Nanobody substitutions against a DinB family protein

The target was a DinB family protein from Armatimonadota, possibly a single domain of a longer chain. Its site was a mostly helical surface, with acidic and hydrophobic side chains lying close together. The binder was a 112-residue nanobody, numbered here sequentially rather than by an antibody scheme. All structures and binding outcomes below are computed predictions, and none comes from an experiment.

Target sequence: MLETYLDLLEMDYFEIGEAFKGLSDENVWKRPADSLLSVGEIAGHICYWEASRLAGGGGNLDGHAATDTDACRVSSPLIDSRFAYFPNTLATSPSEEHLAMTASDVFRELMRVHTESVAAFRESNPDLDSRAAGWPEDVTHKEKLKYLIFHVAYHTGQIYTARHLLGEKTVDN

Starting nanobody: EVQLVESGGGLVQAGGSLRLSCVASGITISNNYMAWYRQPPGNERDWVATIIGSYKRYADSVKGRFTVSRDNAKNTLYLQMNSLEPEDTATYYCWDAVYDIWGQGTLVTVSS

Backbone model:
């Protein structure tokens, strides 16, 4: 069962790779409209929740306040609480460190955080049917994986849409 | 300390086959997002193939002729190149996205 979930997650990150092909440095942090996030901000959101679900010491649904990033076993500029909750992200701006990241830098950080977070999760090897400590009572490690798979796929679709709104052509979607 | 080393390049007749190897040392490449690129003489580096986990994608120009694979036990990435054409002449590079490292390249020359 674990390997089936991790295979589905690999499919998601394959698709992230497709979604990033040809992304320009000019557009990676450019919001397509005032009410929409940039590709970089969406990537930060994906990265934050990947690490929190797989490599964090704990998470909570109120993680928009970013209370547990110091317990996360993986570090990245993209693991930043400003990306945790889209309304808060819209109300703030990326840091100077974020804005200095090129499209290629963002892509590589996503792949690195994914790879290291999966490694951390396998190392801890939790019982998938057990409750995830620090998460709501009805959240098991299985539910974290299932939602993560859905979450990465959904936000990959937003990346494609953001690029299209900025006038970029994508390979397939 | 981290290194990717390509090998298996050489001179081959059109229609022939070659298998390139990319051996990693100082890191484990299991399941990493990795790719093959090639640089034809006097041109920019072009993407050839990508692998992450069991998922693979190919440039249109090589689809059906080239196969990327990985042997985790040998810490090695492969590119099997069949039905080679003169337009496949290039220096071939492997790249690991996780560590942002490139090999030094291996030259493939396809004669007509």
């Amino acid at each position: 069962m674990l390997e089936t979930y991790l295979d589905l997650l690999e499919m998601d990150y394959f698709e992230i790779g497709e979604a990033f092909k040809g992304l320009s440095d000019e557009n990676v942090w450019k919001r397509p409209a005032d009410s929409l996030l940039s590709v970089g901000e969406i990537a930060g959101h994906i990265c934050y929740w990947e690490a929190s679900r797989l490599a964090g010491g704990g998470g909570n649904l109120d993680g928009h306040a970013a209370t547990d990033t110091d317990a996360c076993r993986v570090s990245s500029p993209l693991i930043d609480s400003r990306f945790a909750y889209f309304p808060n992200t819209l109300a703030t701006s990326p840091s100077e460190e974020h804005l200095a990241m090129t499209a290629s830098d963002v892509f590589r950080e996503l792949m690195r955080v994914h790879t290291e977070s999966v490694a951390a999760f396998r190392e801890s090897n939790p019982d998938l049917d057990s409750r995830a400590a620090g998460w709501p009572e009805d959240v098991t490690h299985k539910e974290k994986l299932k939602y993560l798979i859905f979450h990465v796929a959904y936000h990959t679709g937003q990346i494609y849409t953001a690029r299209h709104l900025l006038g970029e052509k994508t390979v397939d979607n | 300390e981290v290194q990717l080393v390509e090998s298996g390049g050489g001179l081959v007749q059109a229609g022939g086959s070659l298998r390139l190897s990319c051996v990693a040392s100082g890191i484990t490449i299991s399941n990493n997002y990795m790719a093959w690129y090639r640089q034809p003489p006097g041109n920019e580096r072009d993407w050839v193939a990508t692998i992450i986990g069991s998922y693979k994608r190919y440039a249109d120009s090589v689809k059906g002729r080239f196969t990327v694979s990985r042997d985790n036990a040998k810490n090695t990435l492969y590119l099997q190149m069949n039905s080679l054409e003169p337009e496949d002449t290039a220096t071939y590079y492997c790249w690991d996205a996780v560590y942002d490292i490139w090999g030094q390249g291996t030259l493939v020359t396809v004669s007509s």

Every substitution was made in the nanobody and compared with the parent sequence, meaning the best design up to that point.

Step 1 combined p.Tyr33Arg in CDR1 with p.Ala97Ser in CDR3, and predicted affinity decreased sharply. Tyr33 had rested on target Gly17, Phe107 and Met111, while Ala97 only grazed the surface. No reliable pose emerged. A charge on that nonpolar patch may have been costly, though neither substitution was tested alone.

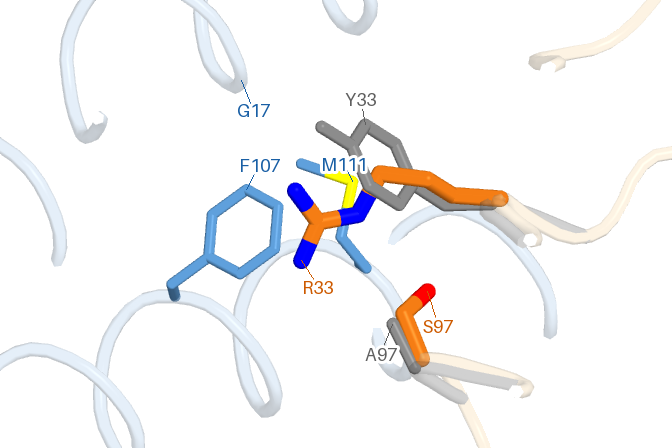
p.Tyr33Arg and p.Ala97Ser overlaid on the parent's pose near Gly17, Phe107 and Met111, with old side chains gray, new ones orange and target residues blue. Throughout, dashed lines are the polar contacts of just the one model drawn; a bond that most other predictions lack is treated as absent in the text.

In step 2, p.Ser54Phe and p.Arg57Gln in CDR2 were predicted to impair binding severely. Ser54 had hydrogen-bonded to target Asp7, and Arg57 had formed a salt bridge with Glu18. The variant could not be placed with confidence, perhaps because both acids lost suitable partners.

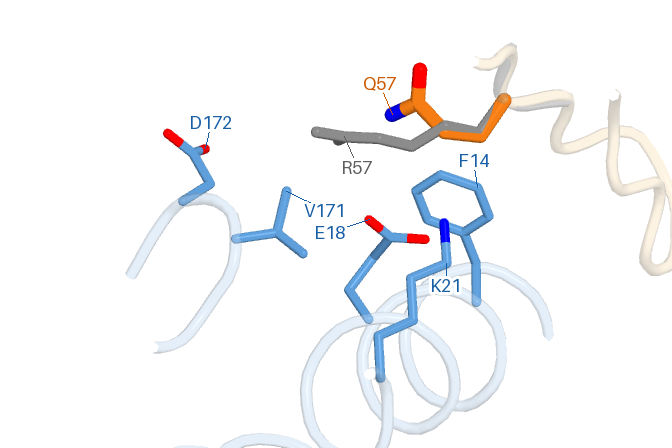
p.Arg57Gln overlaid on the parent's pose beside target Phe14, Glu18 and Lys21.

Step 3 made p.Val98Ile in CDR3, with a strongly negative predicted effect. Val98 had lain against target Arg112 and Thr115. Isoleucine adds just a methylene group, yet the pose became uncertain. The space may have been tight, but the contacts did not explain so large a loss.

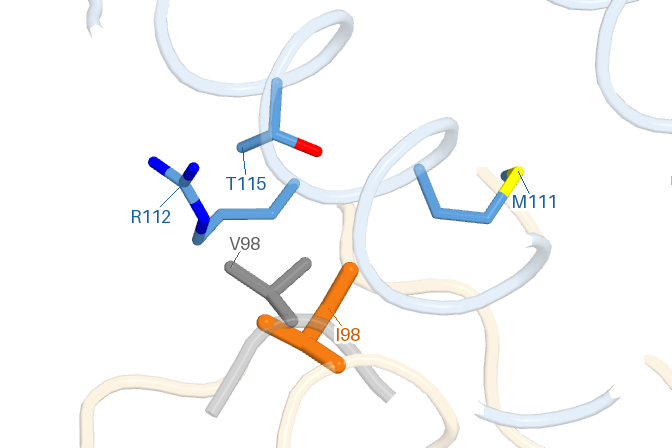
p.Val98Ile near target Met111, Arg112 and Thr115.

With p.Tyr55Trp and p.Lys56Phe in step 4, the modelled interaction got weaker. Tyr55 in CDR2 had hydrogen-bonded to target Asp7 and lain across Glu10, Met11 and Phe14, whereas Lys56 was peripheral. No dependable pose was found, and the larger indole at 55 may have fitted poorly.

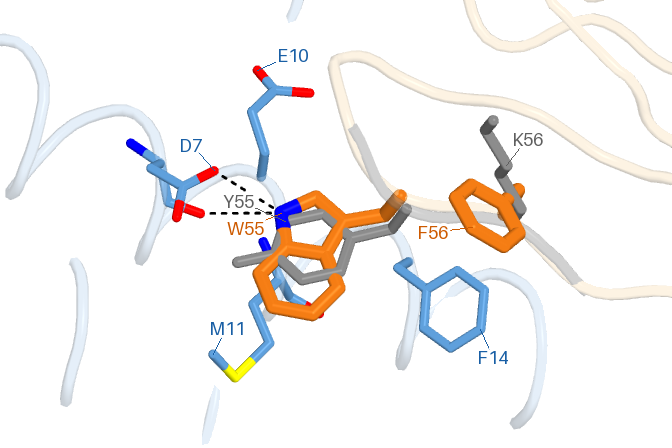
p.Tyr55Trp and p.Lys56Phe with target Asp7, Glu10, Met11 and Phe14.

Step 5 paired p.Gly53Pro with p.Ala97Leu, and predicted affinity fell steeply. Gly53 had only brushed target Glu10, and Ala97 had brushed Phe107 and Arg108, so such contacts said little about why the pose became unreliable. Proline could have distorted CDR2, or leucine crowded the interface.

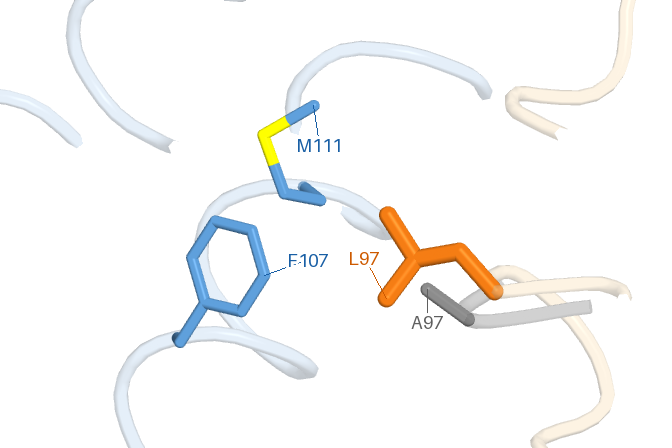
p.Ala97Leu near target Phe107 and Met111.

In step 6, p.Ser54Arg and p.Arg57Lys were predicted to improve binding. Arg54 replaced serine's hydrogen bond to target Asp7 with a salt bridge. Lys57 kept the contact with Phe14 and the salt bridge to Glu18, without arginine's close approach to the like charge of target Lys21. Either could have helped, and both entered the parent sequence.

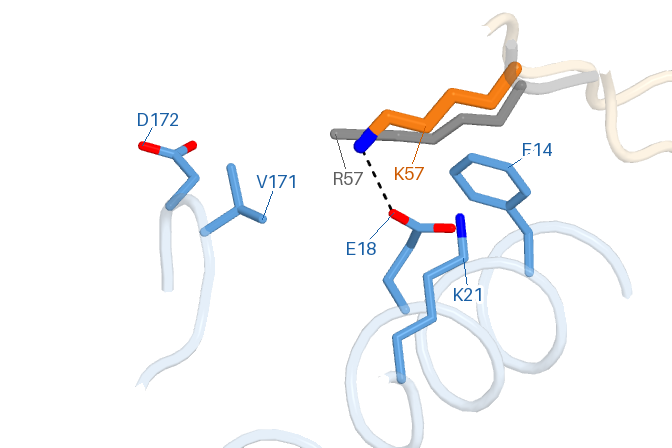
p.Arg57Lys among target Phe14, Glu18 and Lys21.

Step 7 introduced p.Ile52Tyr and p.Ala97Gln, and predicted affinity increased. In CDR2, Tyr52 retained isoleucine's packing on target Glu10, Tyr13 and Phe14, reached Met111 and hydrogen-bonded to Glu10. Gln97 packed against Phe107 and hydrogen-bonded to Lys21 and the Gly17 backbone. Binder Tyr33 also traded Met111 for Phe14 and gained hydrogen bonds to the target backbone. Both new side chains seemed suited to a surface mixing polar and nonpolar groups, and the pair was carried forward.

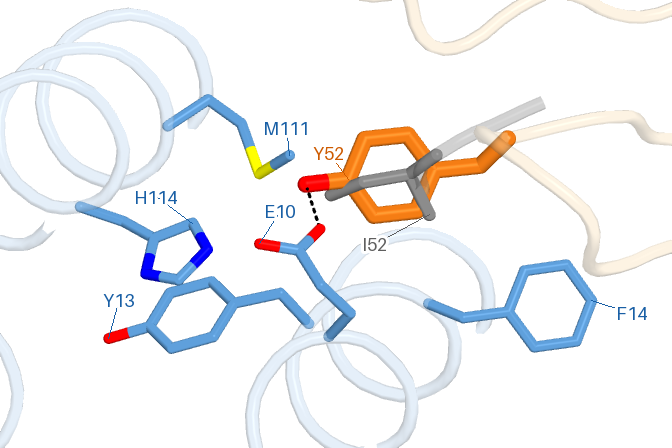
p.Ile52Tyr against target Glu10, Tyr13, Phe14 and Met111.

For p.Arg54Leu with p.Tyr55Glu in step 8, the predicted effect was strongly negative. Leucine could not keep the salt bridge to target Asp7, and glutamate replaced the ring lying on Met11 and Phe14. The pose was uncertain, plausibly in part through repulsion by Asp7 and Glu10.

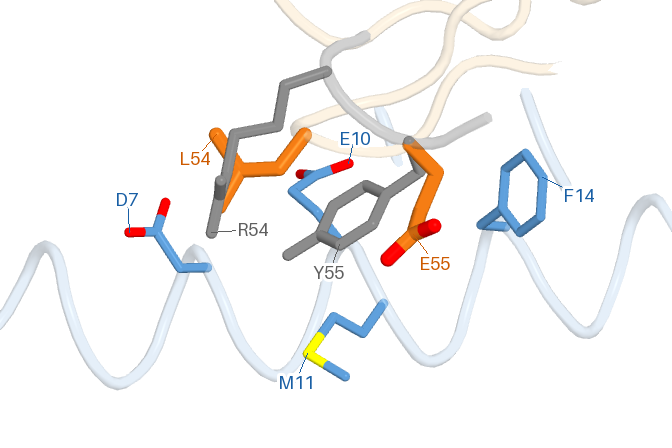
p.Arg54Leu and p.Tyr55Glu near target Asp7, Glu10, Met11 and Phe14.

Step 9 made p.Gln97Lys and p.Tyr99Gly, and the modelled interaction became much weaker. Lys97 still touched target Phe107 but lost the hydrogen bonds to Gly17 and Lys21, and framework Trp47 lost contact with Lys21 and Val171. Position 99 stayed marginal. Unlike glutamine, lysine cannot accept a hydrogen bond from Lys21, although Gly99 might also have loosened CDR3.

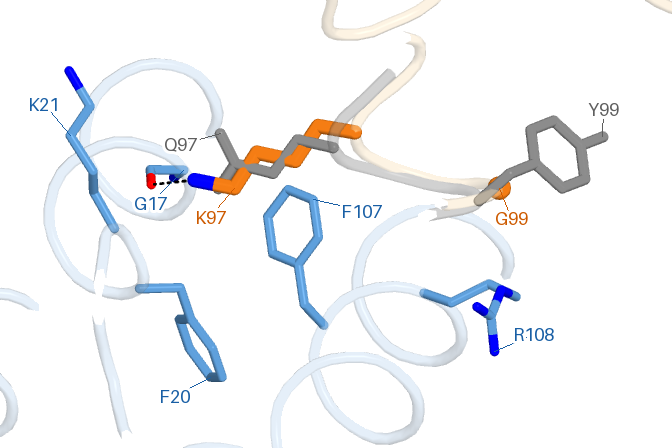
p.Gln97Lys and p.Tyr99Gly with target Gly17, Lys21, Phe107 and Arg108.

Step 10 restored starting residues through p.Arg54Ser and p.Gln97Ala, which were predicted to impair binding greatly. This removed the salt bridge to target Asp7 and the amide reaching Gly17 and Lys21, leaving no trustworthy pose. At least one of the two residues apparently mattered, even with Tyr52 present.

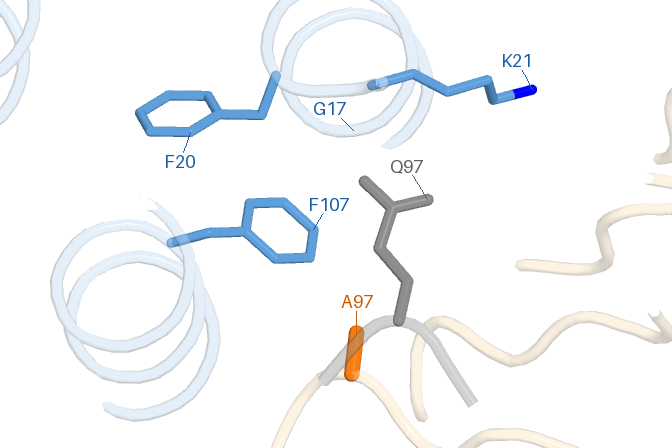
p.Gln97Ala near target Gly17, Lys21 and Phe107.

Predicted affinity dropped sharply with p.Tyr55Ala and p.Asp100Leu in step 11. Alanine removed the ring covering target Glu10, Met11 and Phe14, while leucine replaced a CDR3 residue touching Ser104. The variant had no settled pose. Losing the ring seemed the likelier cause, but it was not isolated.

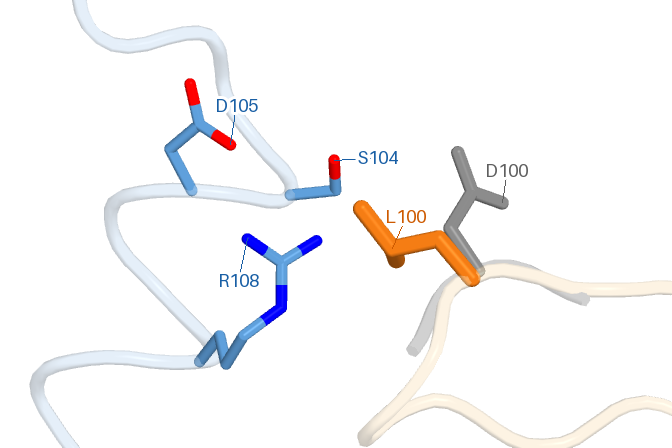
p.Asp100Leu overlaid on the parent's pose near target Ser104, Asp105 and Arg108.

In step 12, p.Tyr33Ile alone weakened the modelled interaction. Tyr33 had packed on target Phe14, Gly17 and Phe107 and hydrogen-bonded to Glu18 and the backbones of Phe14 and Glu18. Isoleucine touched only Phe107 and Met111, and binder Thr50 also lost Glu18. Hydrophobic bulk apparently could not replace tyrosine's reach and hydroxyl.

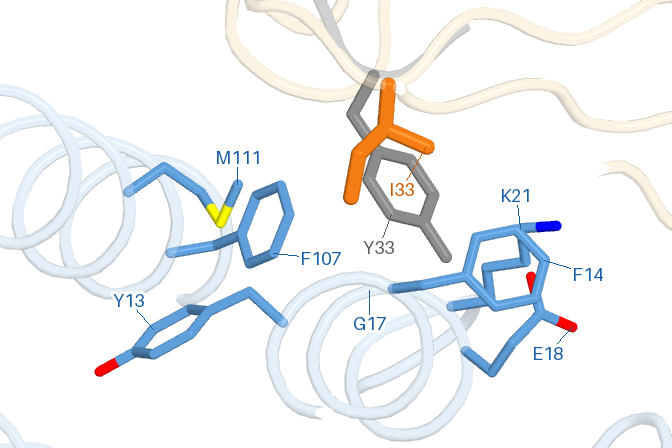
p.Tyr33Ile among target Phe14, Gly17, Glu18, Phe107 and Met111.

Step 13 combined p.Thr50Glu and p.Val98Trp, with a large negative predicted effect. Thr50 in CDR2 had hydrogen-bonded to target Glu18 and Lys21, while Val98 by now lay on Met111 with its backbone bonded to Arg108. No credible pose remained. Glutamate may have repelled Glu18, and tryptophan may have been too bulky.

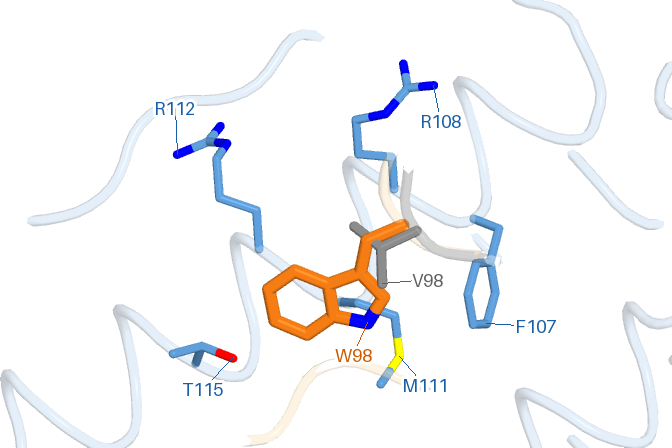
p.Val98Trp near target Phe107, Arg108 and Met111.

The pair in step 14, p.Tyr33Gly and p.Thr50Ala, was predicted to impair binding heavily. Both original residues had packed on target Phe14 and hydrogen-bonded to Glu18. Trimming them probably hollowed out the centre of the interface, and the variant could not be positioned reliably.

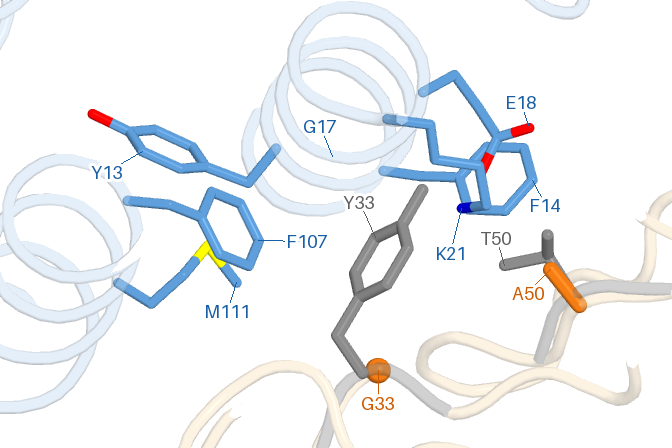
p.Tyr33Gly and p.Thr50Ala overlaid on the parent's pose near target Phe14, Gly17, Glu18 and Lys21.

Step 15 made p.Tyr55Asp alone, and predicted affinity decreased greatly. The pose was again doubtful. A short carboxylate presumably could not cover target Met11 and Phe14 as the ring had, and it would have faced the like charges of Asp7 and Glu10.

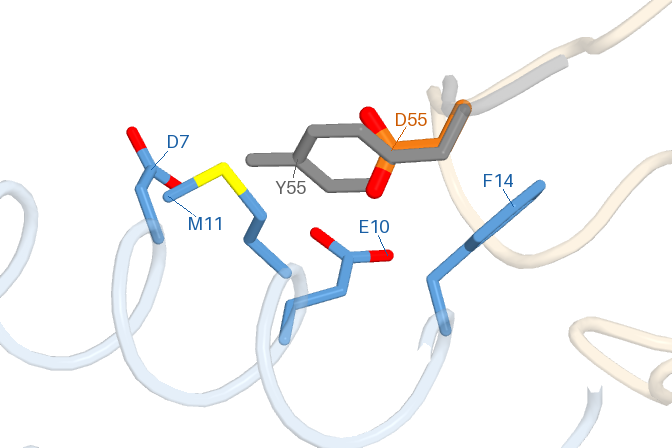
p.Tyr55Asp beside target Asp7, Glu10, Met11 and Phe14.

With p.Lys57Arg in step 16, the modelled interaction got stronger. Lys57 had by then swapped target Glu18 for salt bridges to Glu15 and Asp172. Arginine kept these and the Phe14 contact, and also packed against Asp172, perhaps because its broad guanidinium group spanned the acids better. Arg57 joined the parent sequence. This reversal hinted that Arg54 had driven the gain in step 6, though the surroundings had since changed.

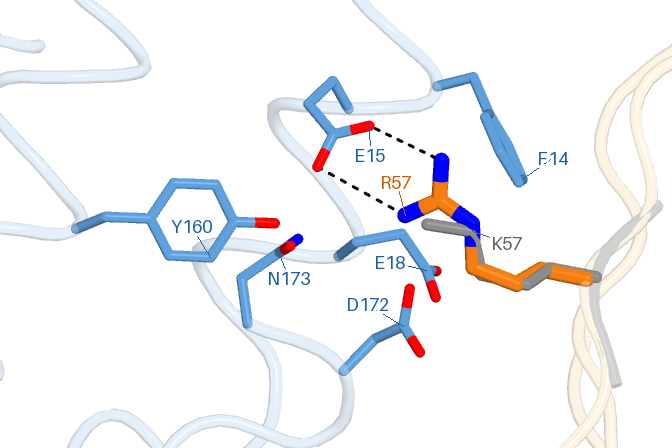
p.Lys57Arg with target Phe14, Glu15 and Asp172.

In step 17, the predicted effect of p.Ala35Trp in CDR1 was strongly negative. Alanine had scarcely reached target Lys21. Tryptophan packed against it, and binder Tyr37 and Arg57 gained polar contacts, but Thr50 lost its hold on Phe14 and Glu18. The bulky ring seemed to displace contacts more valuable than those it created.

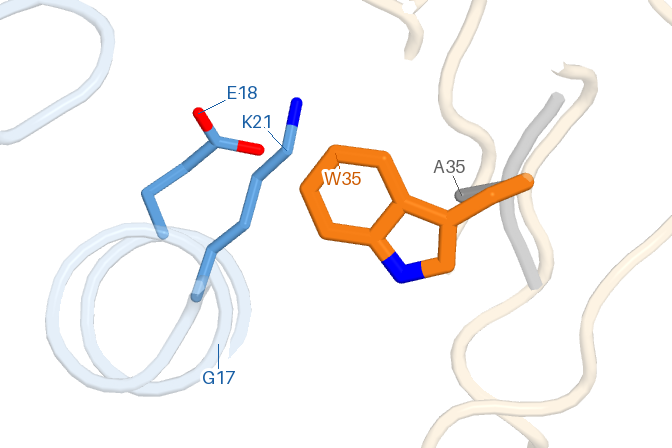
p.Ala35Trp near target Gly17, Glu18 and Lys21.

Step 18 made p.Tyr55Phe, and predicted affinity was essentially unchanged. Phenylalanine lost the hydrogen bonds to target Asp7 but preserved the packing on Glu10, Met11 and Phe14, suggesting that the ring mattered more than its hydroxyl. The parent sequence kept Tyr55.

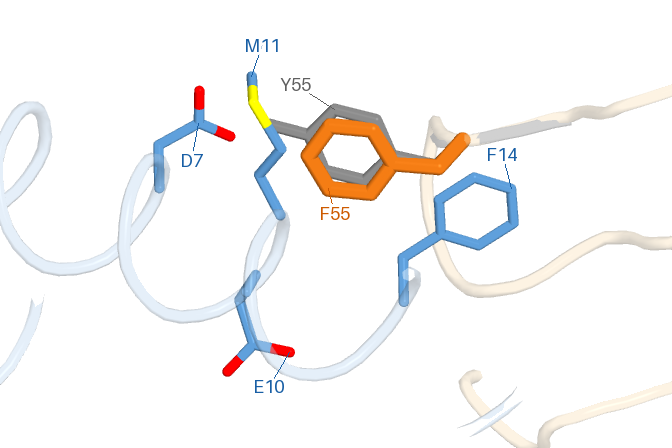
p.Tyr55Phe against target Asp7, Glu10, Met11 and Phe14.

The best design was the one from step 16, which differed from the start by p.Ile52Tyr, p.Ser54Arg and p.Ala97Gln. Its interface was modelled with confidence, and its predicted binding was far better than that of the starting nanobody.

Final nanobody: EVQLVESGGGLVQAGGSLRLSCVASGITISNNYMAWYRQPPGNERDWVATIYGRYKRYADSVKGRFTVSRDNAKNTLYLQMNSLEPEDTATYYCWDQVYDIWGQGTLVTVSS

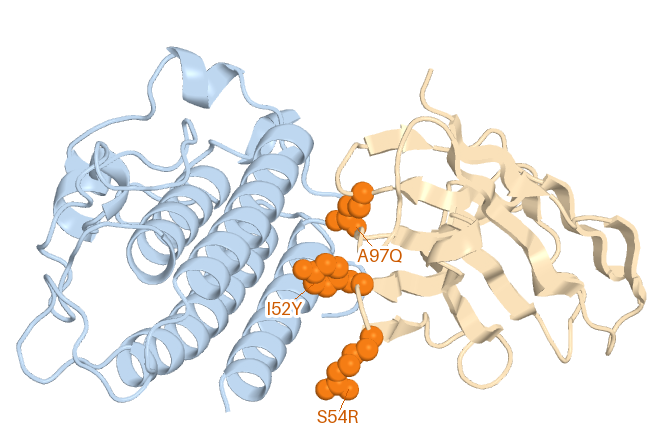
The whole final complex, with the target pale blue, the binder pale orange and side chains that differ from the start as orange spheres.

Overall, the predictions favored aromatic rings around target Phe14, flanked by positive charges facing the acids. Binder position 33 did best with tyrosine, reaching Glu18, and position 55 accepted tyrosine or phenylalanine over Met11 and Phe14. Arginine was favored at 57, between Glu15 and Asp172. Tyr52 toward Glu10, Arg54 toward Asp7 and Gln97 toward Gly17 and Lys21 were also favored, although each was tested only alongside another substitution.

The models supported keeping the small polar Thr50 against Glu18 and Lys21, along with compact Ala35 and Val98. They disfavored an acid at 55, isoleucine at 33 and extra bulk at 35 or 98. With less certainty, because the substitutions came in pairs, they also argued against an acid at 50, a positive charge at 33 or 97, and trimming away the rings at 33 or 55.